The target is a plasmid stabilization system protein from Planctomycetia: MANLEFLPGARRELREAFDWYRQRNPAAARRFVTEVDRVTAAIAAQPDRYGWYDPPFREAILNRYPFSVIYRVDDAGDVLVVAVAHASREPGYWLDRT

Starting antibody Fv (chains H: and L:, each numbered sequentially; target residues carry no prefix): VH: EVQLQQSGPELVQPGASVKISCKTSGYTFTKKWMHWVKQSHGKSLEWIGGIYPGSGRISYKQSFKDKATLTVDKSSSTAYMELNSLTSEDSAVYYCATGKLEYWGQGTLVTVSA VL: DILLTQSPAILSVSPGERVSFSCRASQSVFSNLHWFQQRINGSPRLLIEYATTLASGIPSRFSGSGSGTDFTLTINSVESEDIADYYCQQSFGKQRTFGSGTKLEIK

Structure prediction before any mutation:
Amino acid sequence: MANLEFLPGARRELREAFDWYRQRNPAAARRFVTEVDRVTAAIAAQPDRYGWYDPPFREAILNRYPFSVIYRVDDAGDVLVVAVAHASREPGYWLDRT
Amino acid sequence: EVQLQQSGPELVQPGASVKISCKTSGYTFTKKWMHWVKQSHGKSLEWIGGIYPGSGRISYKQSFKDKATLTVDKSSSTAYMELNSLTSEDSAVYYCATGKLEYWGQGTLVTVSA
Amino acid sequence: DILLTQSPAILSVSPGERVSFSCRASQSVFSNLHWFQQRINGSPRLLIEYATTLASGIPSRFSGSGSGTDFTLTINSVESEDIADYYCQQSFGKQRTFGSGTKLEIK
């Protein structure tokens, strides 16, 4: 199972999304975290499971939430999550995160 | 130190085109978005678009899609913006700026006069 | 497009006073709101990124607060070098937008 870390920008986006849902519907916030956990666990188990967005970046789309986990695999085989990207954002806005 | 050096002022006639350069140093050119911003005299800043030199991905503000063309030359670490079919409404200072708009060029004055 | 409304258009204060700049977004931008200073004849300068994070090299008298739609830039003790225009900018939407700006004058 690969190590998986969130870049600072991705951590901020995750926290912001969680807080936004929690203020409106605590149950939706819990399901959001569960969905993020499900997707990140799947990535760590098999980093090439999800398709390319723009090499070297891959995209895992969350079920029922307008977010994607954008990630890459480093030379050591470890996963770096670069964005928890809201669907309203410009595609590729995270490209200069490294 | 990061530097963005823009080409000098342009005085042009209506209908002409102009190409502004933004030569960069002090960082890895292919690893940051390069953005372009318009500022008409006495007015606010207006984002034109951006280009990511590493992949060639380009994003334009809709109103500039037919006005501006963004390109890069990776070998010289230089970004370019070409403005076509100039009118007096295009008279402004134009800036280049990096990714998070943390580093800015000095600005290029474009004056369109009849 | 996400509209950013800055108020007031002009702030006139004495040296040493505390001053606050307001920026309101037409829809939530979460924390994707940034503040810039532009002195006369100068290029814009990043002051605050992501609503609250002081940019590199910016004096600690500057601070930012807010999230969602309502944001504030504060200078806790204004200095003469702070005479400038101040802009907010959002990076959440597909197209980046700037506020109309607030001019800071020193009495």

All structures and outcomes are computational predictions, and nothing has been measured in the laboratory.

Step 1, L:F30H+L:N32A, is predicted to be deleterious. In CDR-L1, L:F30 rests against target E16 and W20, whereas histidine retains only W20, and alanine removes the hydrogen bond from L:N32 to R89. Some packing against S88, R89 and E90 is also lost elsewhere. The starting design remains the template, the best design so far.

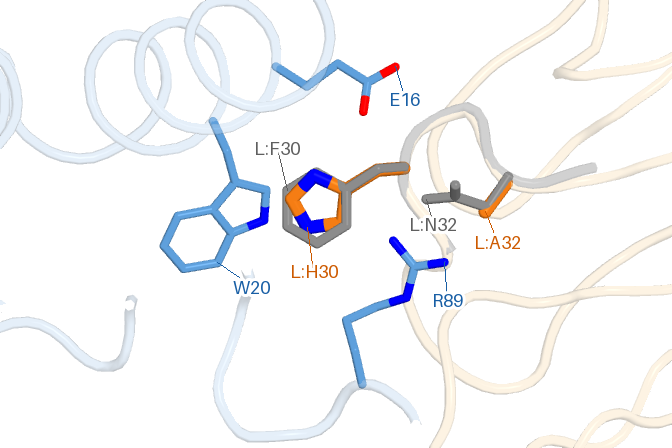
L:F30H+L:N32A, with old side chains in gray, new ones in orange, and target E16, W20 and R89 in blue. Throughout, dashed lines are the polar contacts of just the one model drawn; the text follows the consensus of the predictions, so the two can differ.

In step 2, H:G56D+L:F92E is expected to enhance affinity. L:E92 in CDR-L3 trades packing against target H86, S88 and R89 for a salt bridge to R89, keeping its backbone hydrogen bond. Neither H:G56 nor H:D56, in CDR-H2, makes a stable contact. Elsewhere, the H:W33 backbone gains a hydrogen bond to D96, while H:R57 leaves P91 and L95. Charge pairing plausibly helps, although neither substitution is tested alone. Both enter the template.

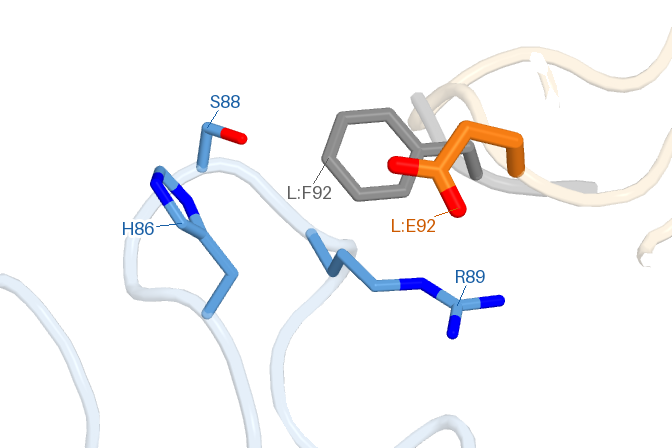
L:F92E with target H86, S88 and R89.

Step 3, H:G99S+L:Y50S, makes predicted binding much weaker. H:S99 in CDR-H3 hydrogen-bonds to D96, which glycine only grazes, and L:R96 gains a salt bridge to E90. However, serine gives up most of the packing between L:Y50 in CDR-L2 and R12, and the H:W33 backbone bond to D96 disappears. These losses appear to outweigh the gains.

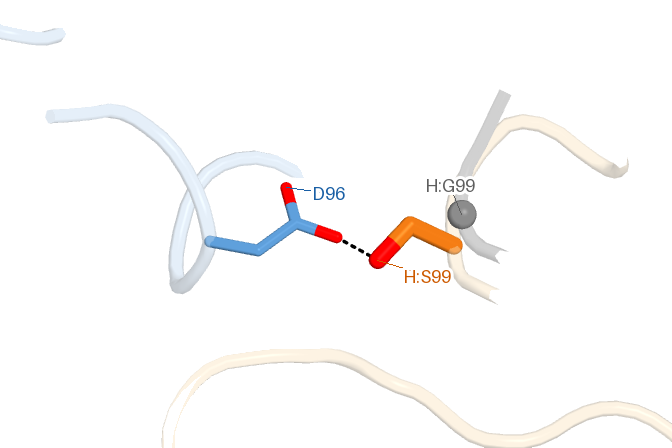
H:G99S with target D96.

Step 4, L:S31T+L:Y50F, is predicted to be strongly deleterious. In the template, L:S31 in CDR-L1 hydrogen-bonds to E16 through both backbone and side chain, and L:Y50 lies against R12. The pair merely adds a methyl and removes a hydroxyl, yet the variant cannot be placed reliably on the target, leaving the cause unresolved.

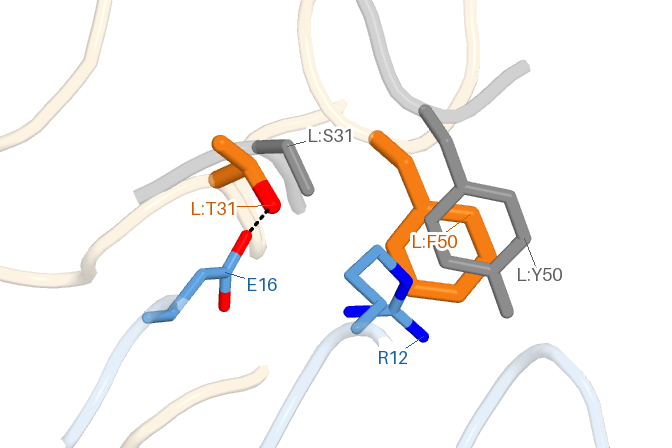
L:S31T+L:Y50F with target R12 and E16.

In step 5, H:S59T+L:S31D is expected to reduce affinity sharply. Both serines hydrogen-bond to glutamates, H:S59 in CDR-H2 to E90 and L:S31 to E16. Aspartate might repel E16 and threonine might crowd E90, but the modelled complex is too uncertain to confirm either.

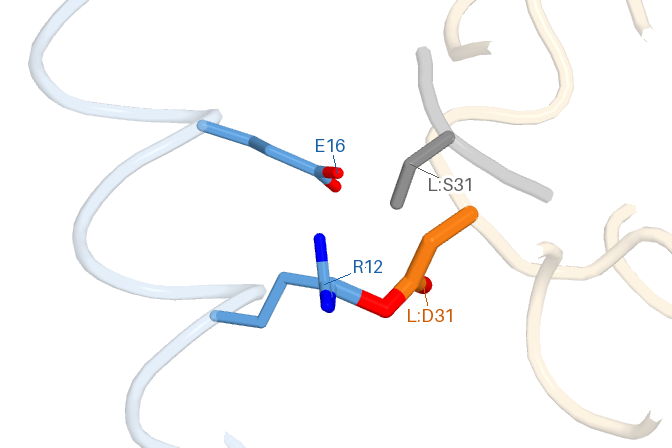
L:S31D with target R12 and E16.

With L:K94H in step 6, predicted binding is much weaker. This CDR-L3 lysine lies along S88 and R89, whereas histidine contacts R89 and E90. The shift alone hardly explains so large an effect, and lysine's flexibility or positive charge may matter.

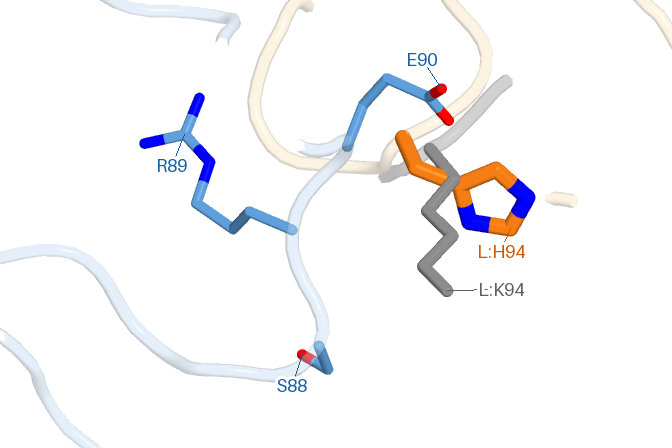
L:K94H with target S88, R89 and E90.

Step 7, H:S59E, is predicted to be strongly deleterious. It replaces a small hydrogen-bond partner of E90 with a longer side chain sharing E90's charge. Repulsion and crowding are both plausible, although no dependable binding mode emerges.

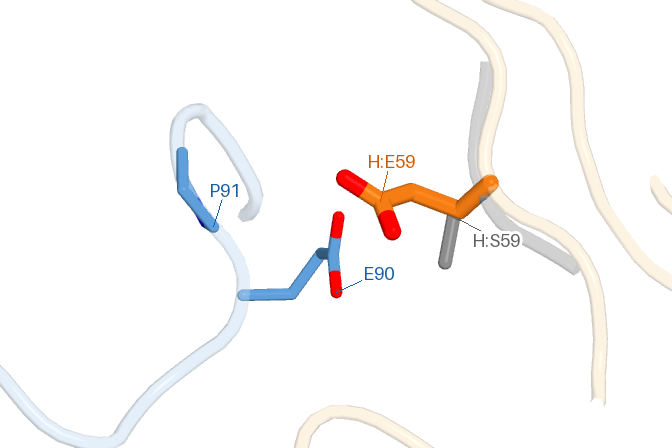
H:S59E superimposed on the template's pose, with target E90 and P91.

In step 8, H:K100Q+L:Q95E is predicted to be beneficial. H:Q100 in CDR-H3 just reaches D96, whereas the lysine has no persistent target contact. Neither L:Q95 nor L:E95, in CDR-L3, has one either. The contacts do not explain the gain, and both substitutions are carried forward.

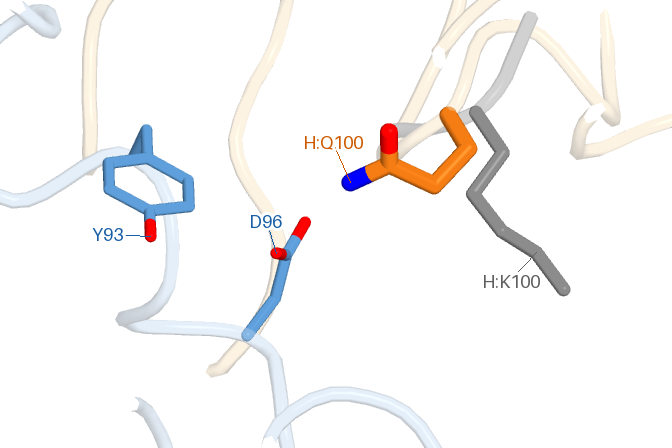
H:K100Q with target Y93 and D96.

Step 9, L:F30K, is expected to reduce affinity. Lysine still lies against E16 but forms no salt bridge with it and loses W20. This suggests that aromatic packing is worth more here than a complementary charge.

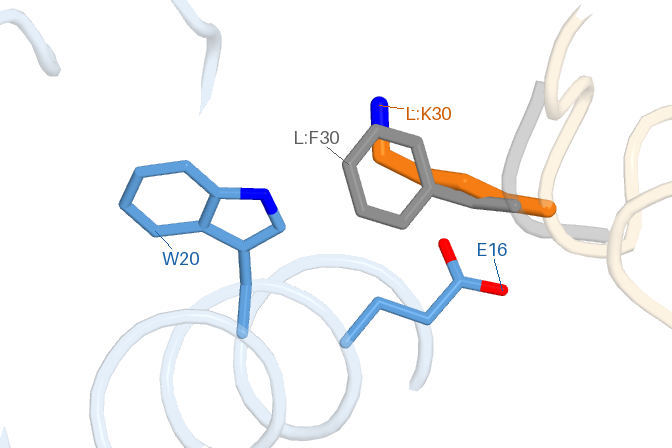
L:F30K with target E16 and W20.

Step 10, H:R57V+L:S31Q, gives much weaker predicted binding. In the current template, H:R57 in CDR-H2 packs against and hydrogen-bonds to Y53 and forms a salt bridge with D54. Valine cannot supply those polar interactions, and glutamine may be too long to bond to E16 as L:S31 does. The variant's placement is uncertain, so either could be responsible.

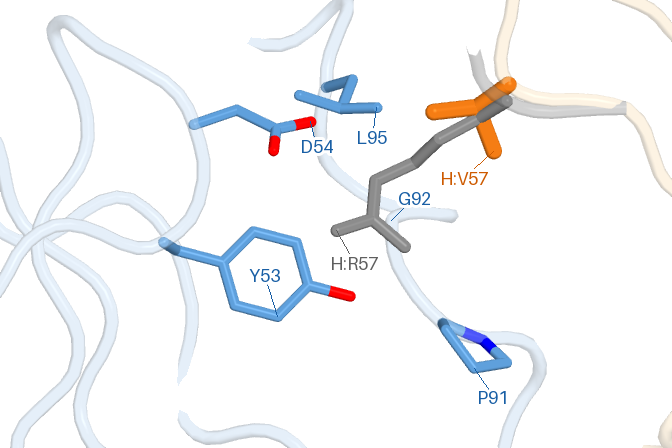
H:R57V superimposed on the template's pose, with target Y53, D54, P91, G92 and L95.

In step 11, H:S59H+H:G99T is expected to reduce affinity greatly. Both substitutions enlarge small residues, one bonded to E90 and the other just touching D96. Crowding is a reasonable inference, but there is no trustworthy complex to inspect.

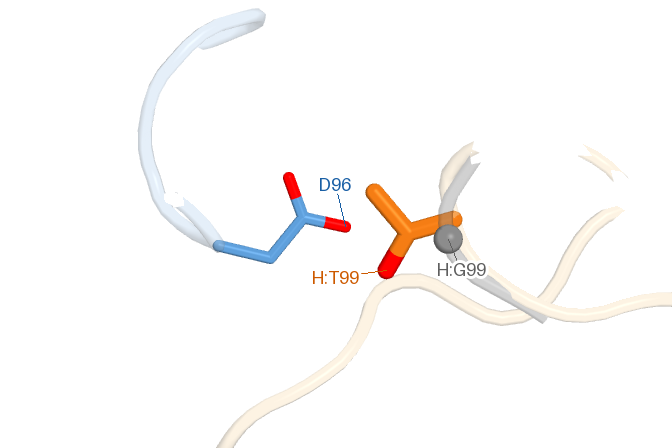
H:G99T superimposed on the template's pose, with target D96.

With L:L33F in step 12, predicted binding is stronger. Neither leucine nor phenylalanine makes a lasting target contact at this CDR-L1 position, so the effect is presumably indirect. The position usually faces the domain core, where a larger side chain could adjust the loop. L:L33F joins the template.

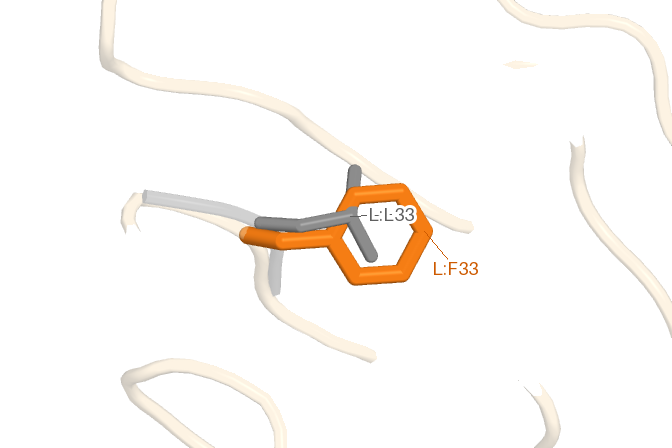
L:L33F, with no target residue near enough to draw.

Step 13, L:N32E, is predicted to be strongly deleterious. L:N32 now only brushes R89, while glutamate forms salt bridges with R89 and R97. It also lies near the like-charged E13, the Fv shifts on the target, and H:K32 loses its packing against D96. Repulsion and displacement may cost more than the salt bridges return.

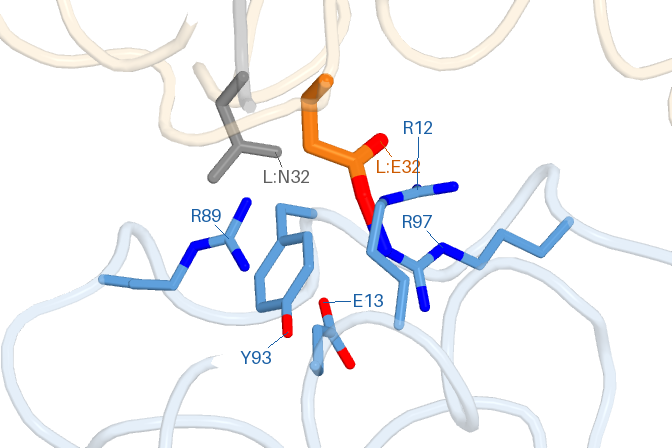
L:N32E with target R12, E13, R89, Y93 and R97.

In step 14, H:R57T is expected to reduce affinity. Threonine keeps contact with target L95 but loses Y53 and the salt bridge to D54, and H:K32 again leaves D96. Arginine's reach and charge appear to suit this target loop.

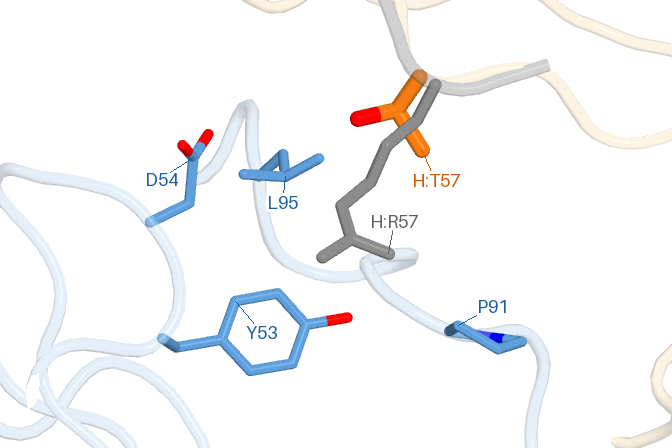
H:R57T with target Y53, D54, P91 and L95.

Step 15, H:W33S+L:S31Y, leaves predicted binding much weaker. H:W33 in CDR-H1 packs against G92 and D96, hydrogen-bonds to the G92 backbone, and bonds to D96 through its own backbone. Serine removes the broad indole surface, while tyrosine adds bulk where L:S31 meets E16. The variant has no well-defined orientation, and the two effects cannot be separated.

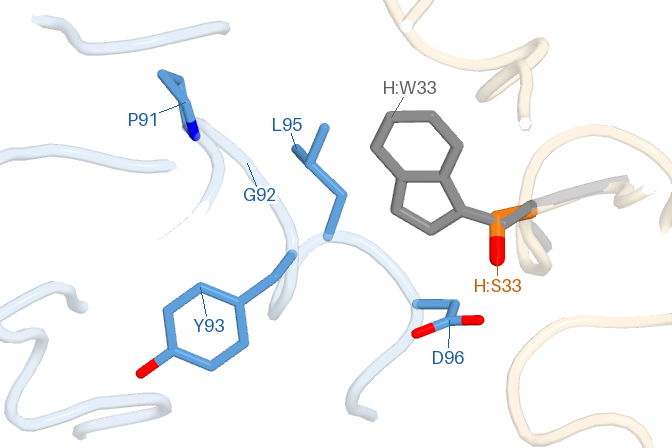
H:W33S superimposed on the template's pose, with target P91, G92, Y93, L95 and D96.

In step 16, L:F30Y is predicted to be deleterious. Like histidine, tyrosine keeps W20 but loses E16. An aromatic ring thus seems insufficient unless it fits against both residues.

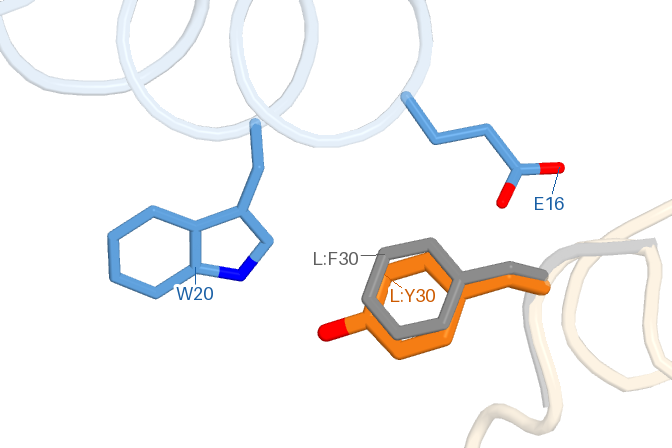
L:F30Y with target E16 and W20.

Step 17, L:F30L+L:Y50N, is expected to reduce affinity. Leucine, like lysine, keeps E16 but loses W20. L:N50 maintains packing against R12, and both it and L:S31 gain hydrogen bonds to that arginine. Losing W20 may outweigh these bonds, although the asparagine could also contribute to the decline.

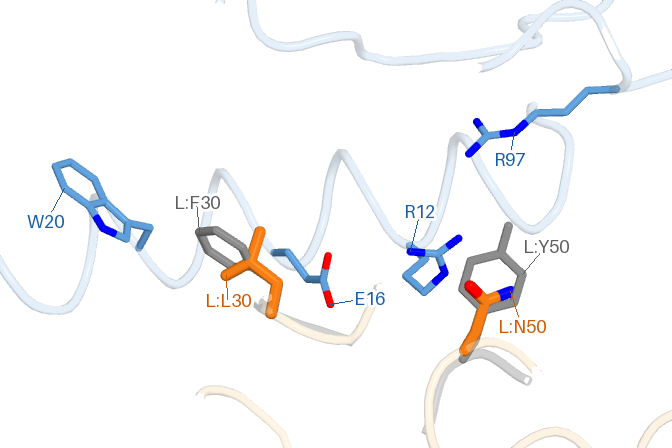
L:F30L+L:Y50N with target R12, E16, W20 and R97.

The best design carries H:G56D+H:K100Q+L:L33F+L:F92E+L:Q95E, with a confidently modelled interface and much stronger predicted binding than the start: VH: EVQLQQSGPELVQPGASVKISCKTSGYTFTKKWMHWVKQSHGKSLEWIGGIYPGSDRISYKQSFKDKATLTVDKSSSTAYMELNSLTSEDSAVYYCATGQLEYWGQGTLVTVSA VL: DILLTQSPAILSVSPGERVSFSCRASQSVFSNFHWFQQRINGSPRLLIEYATTLASGIPSRFSGSGSGTDFTLTINSVESEDIADYYCQQSEGKERTFGSGTKLEIK

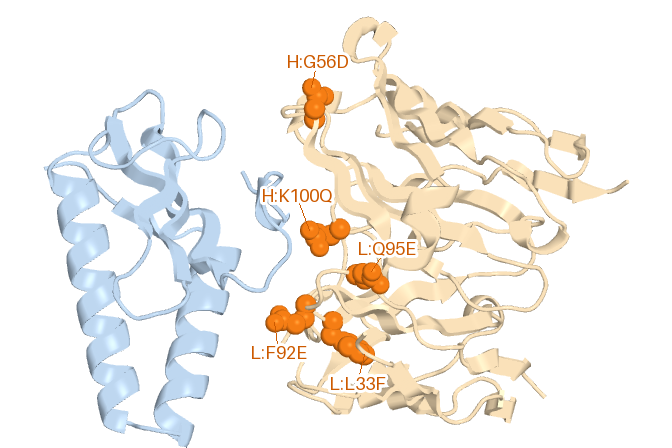
The final complex, with the target in pale blue, the Fv in pale orange, and side chains that differ from the start as orange spheres.

The predictions favor a binder that engages the target from R89 to D96 while covering the helical residues R12, E16 and W20. On the heavy chain, the aromatic H:W33 and H:Y52 pack and hydrogen-bond across G92, L95 and D96, with H:K32 also against D96. The long, positive H:R57 reaches Y53 and D54, and the small hydroxyl side chain of H:S59 suits E90.

On the light chain, the acidic L:E92 and the L:S91 backbone hold R89, L:K94 lies along R89 and E90, and L:Y50 covers R12. Among the residues tried at L:30, only phenylalanine spans both E16 and W20. Serine appears preferred at L:31, although it is only ever replaced alongside another substitution. Positions without direct contact can also help, as L:L33F suggests.

The predictions disfavor acidic residues close to target E13, E16 or E90, larger side chains at H:59, a shorter one at H:57, and histidine at L:94. On the evidence of pairs alone, they also disfavor enlarging H:G99 or shrinking H:W33 or L:Y50. New hydrogen bonds and salt bridges often fail to improve predicted binding when existing packing is lost.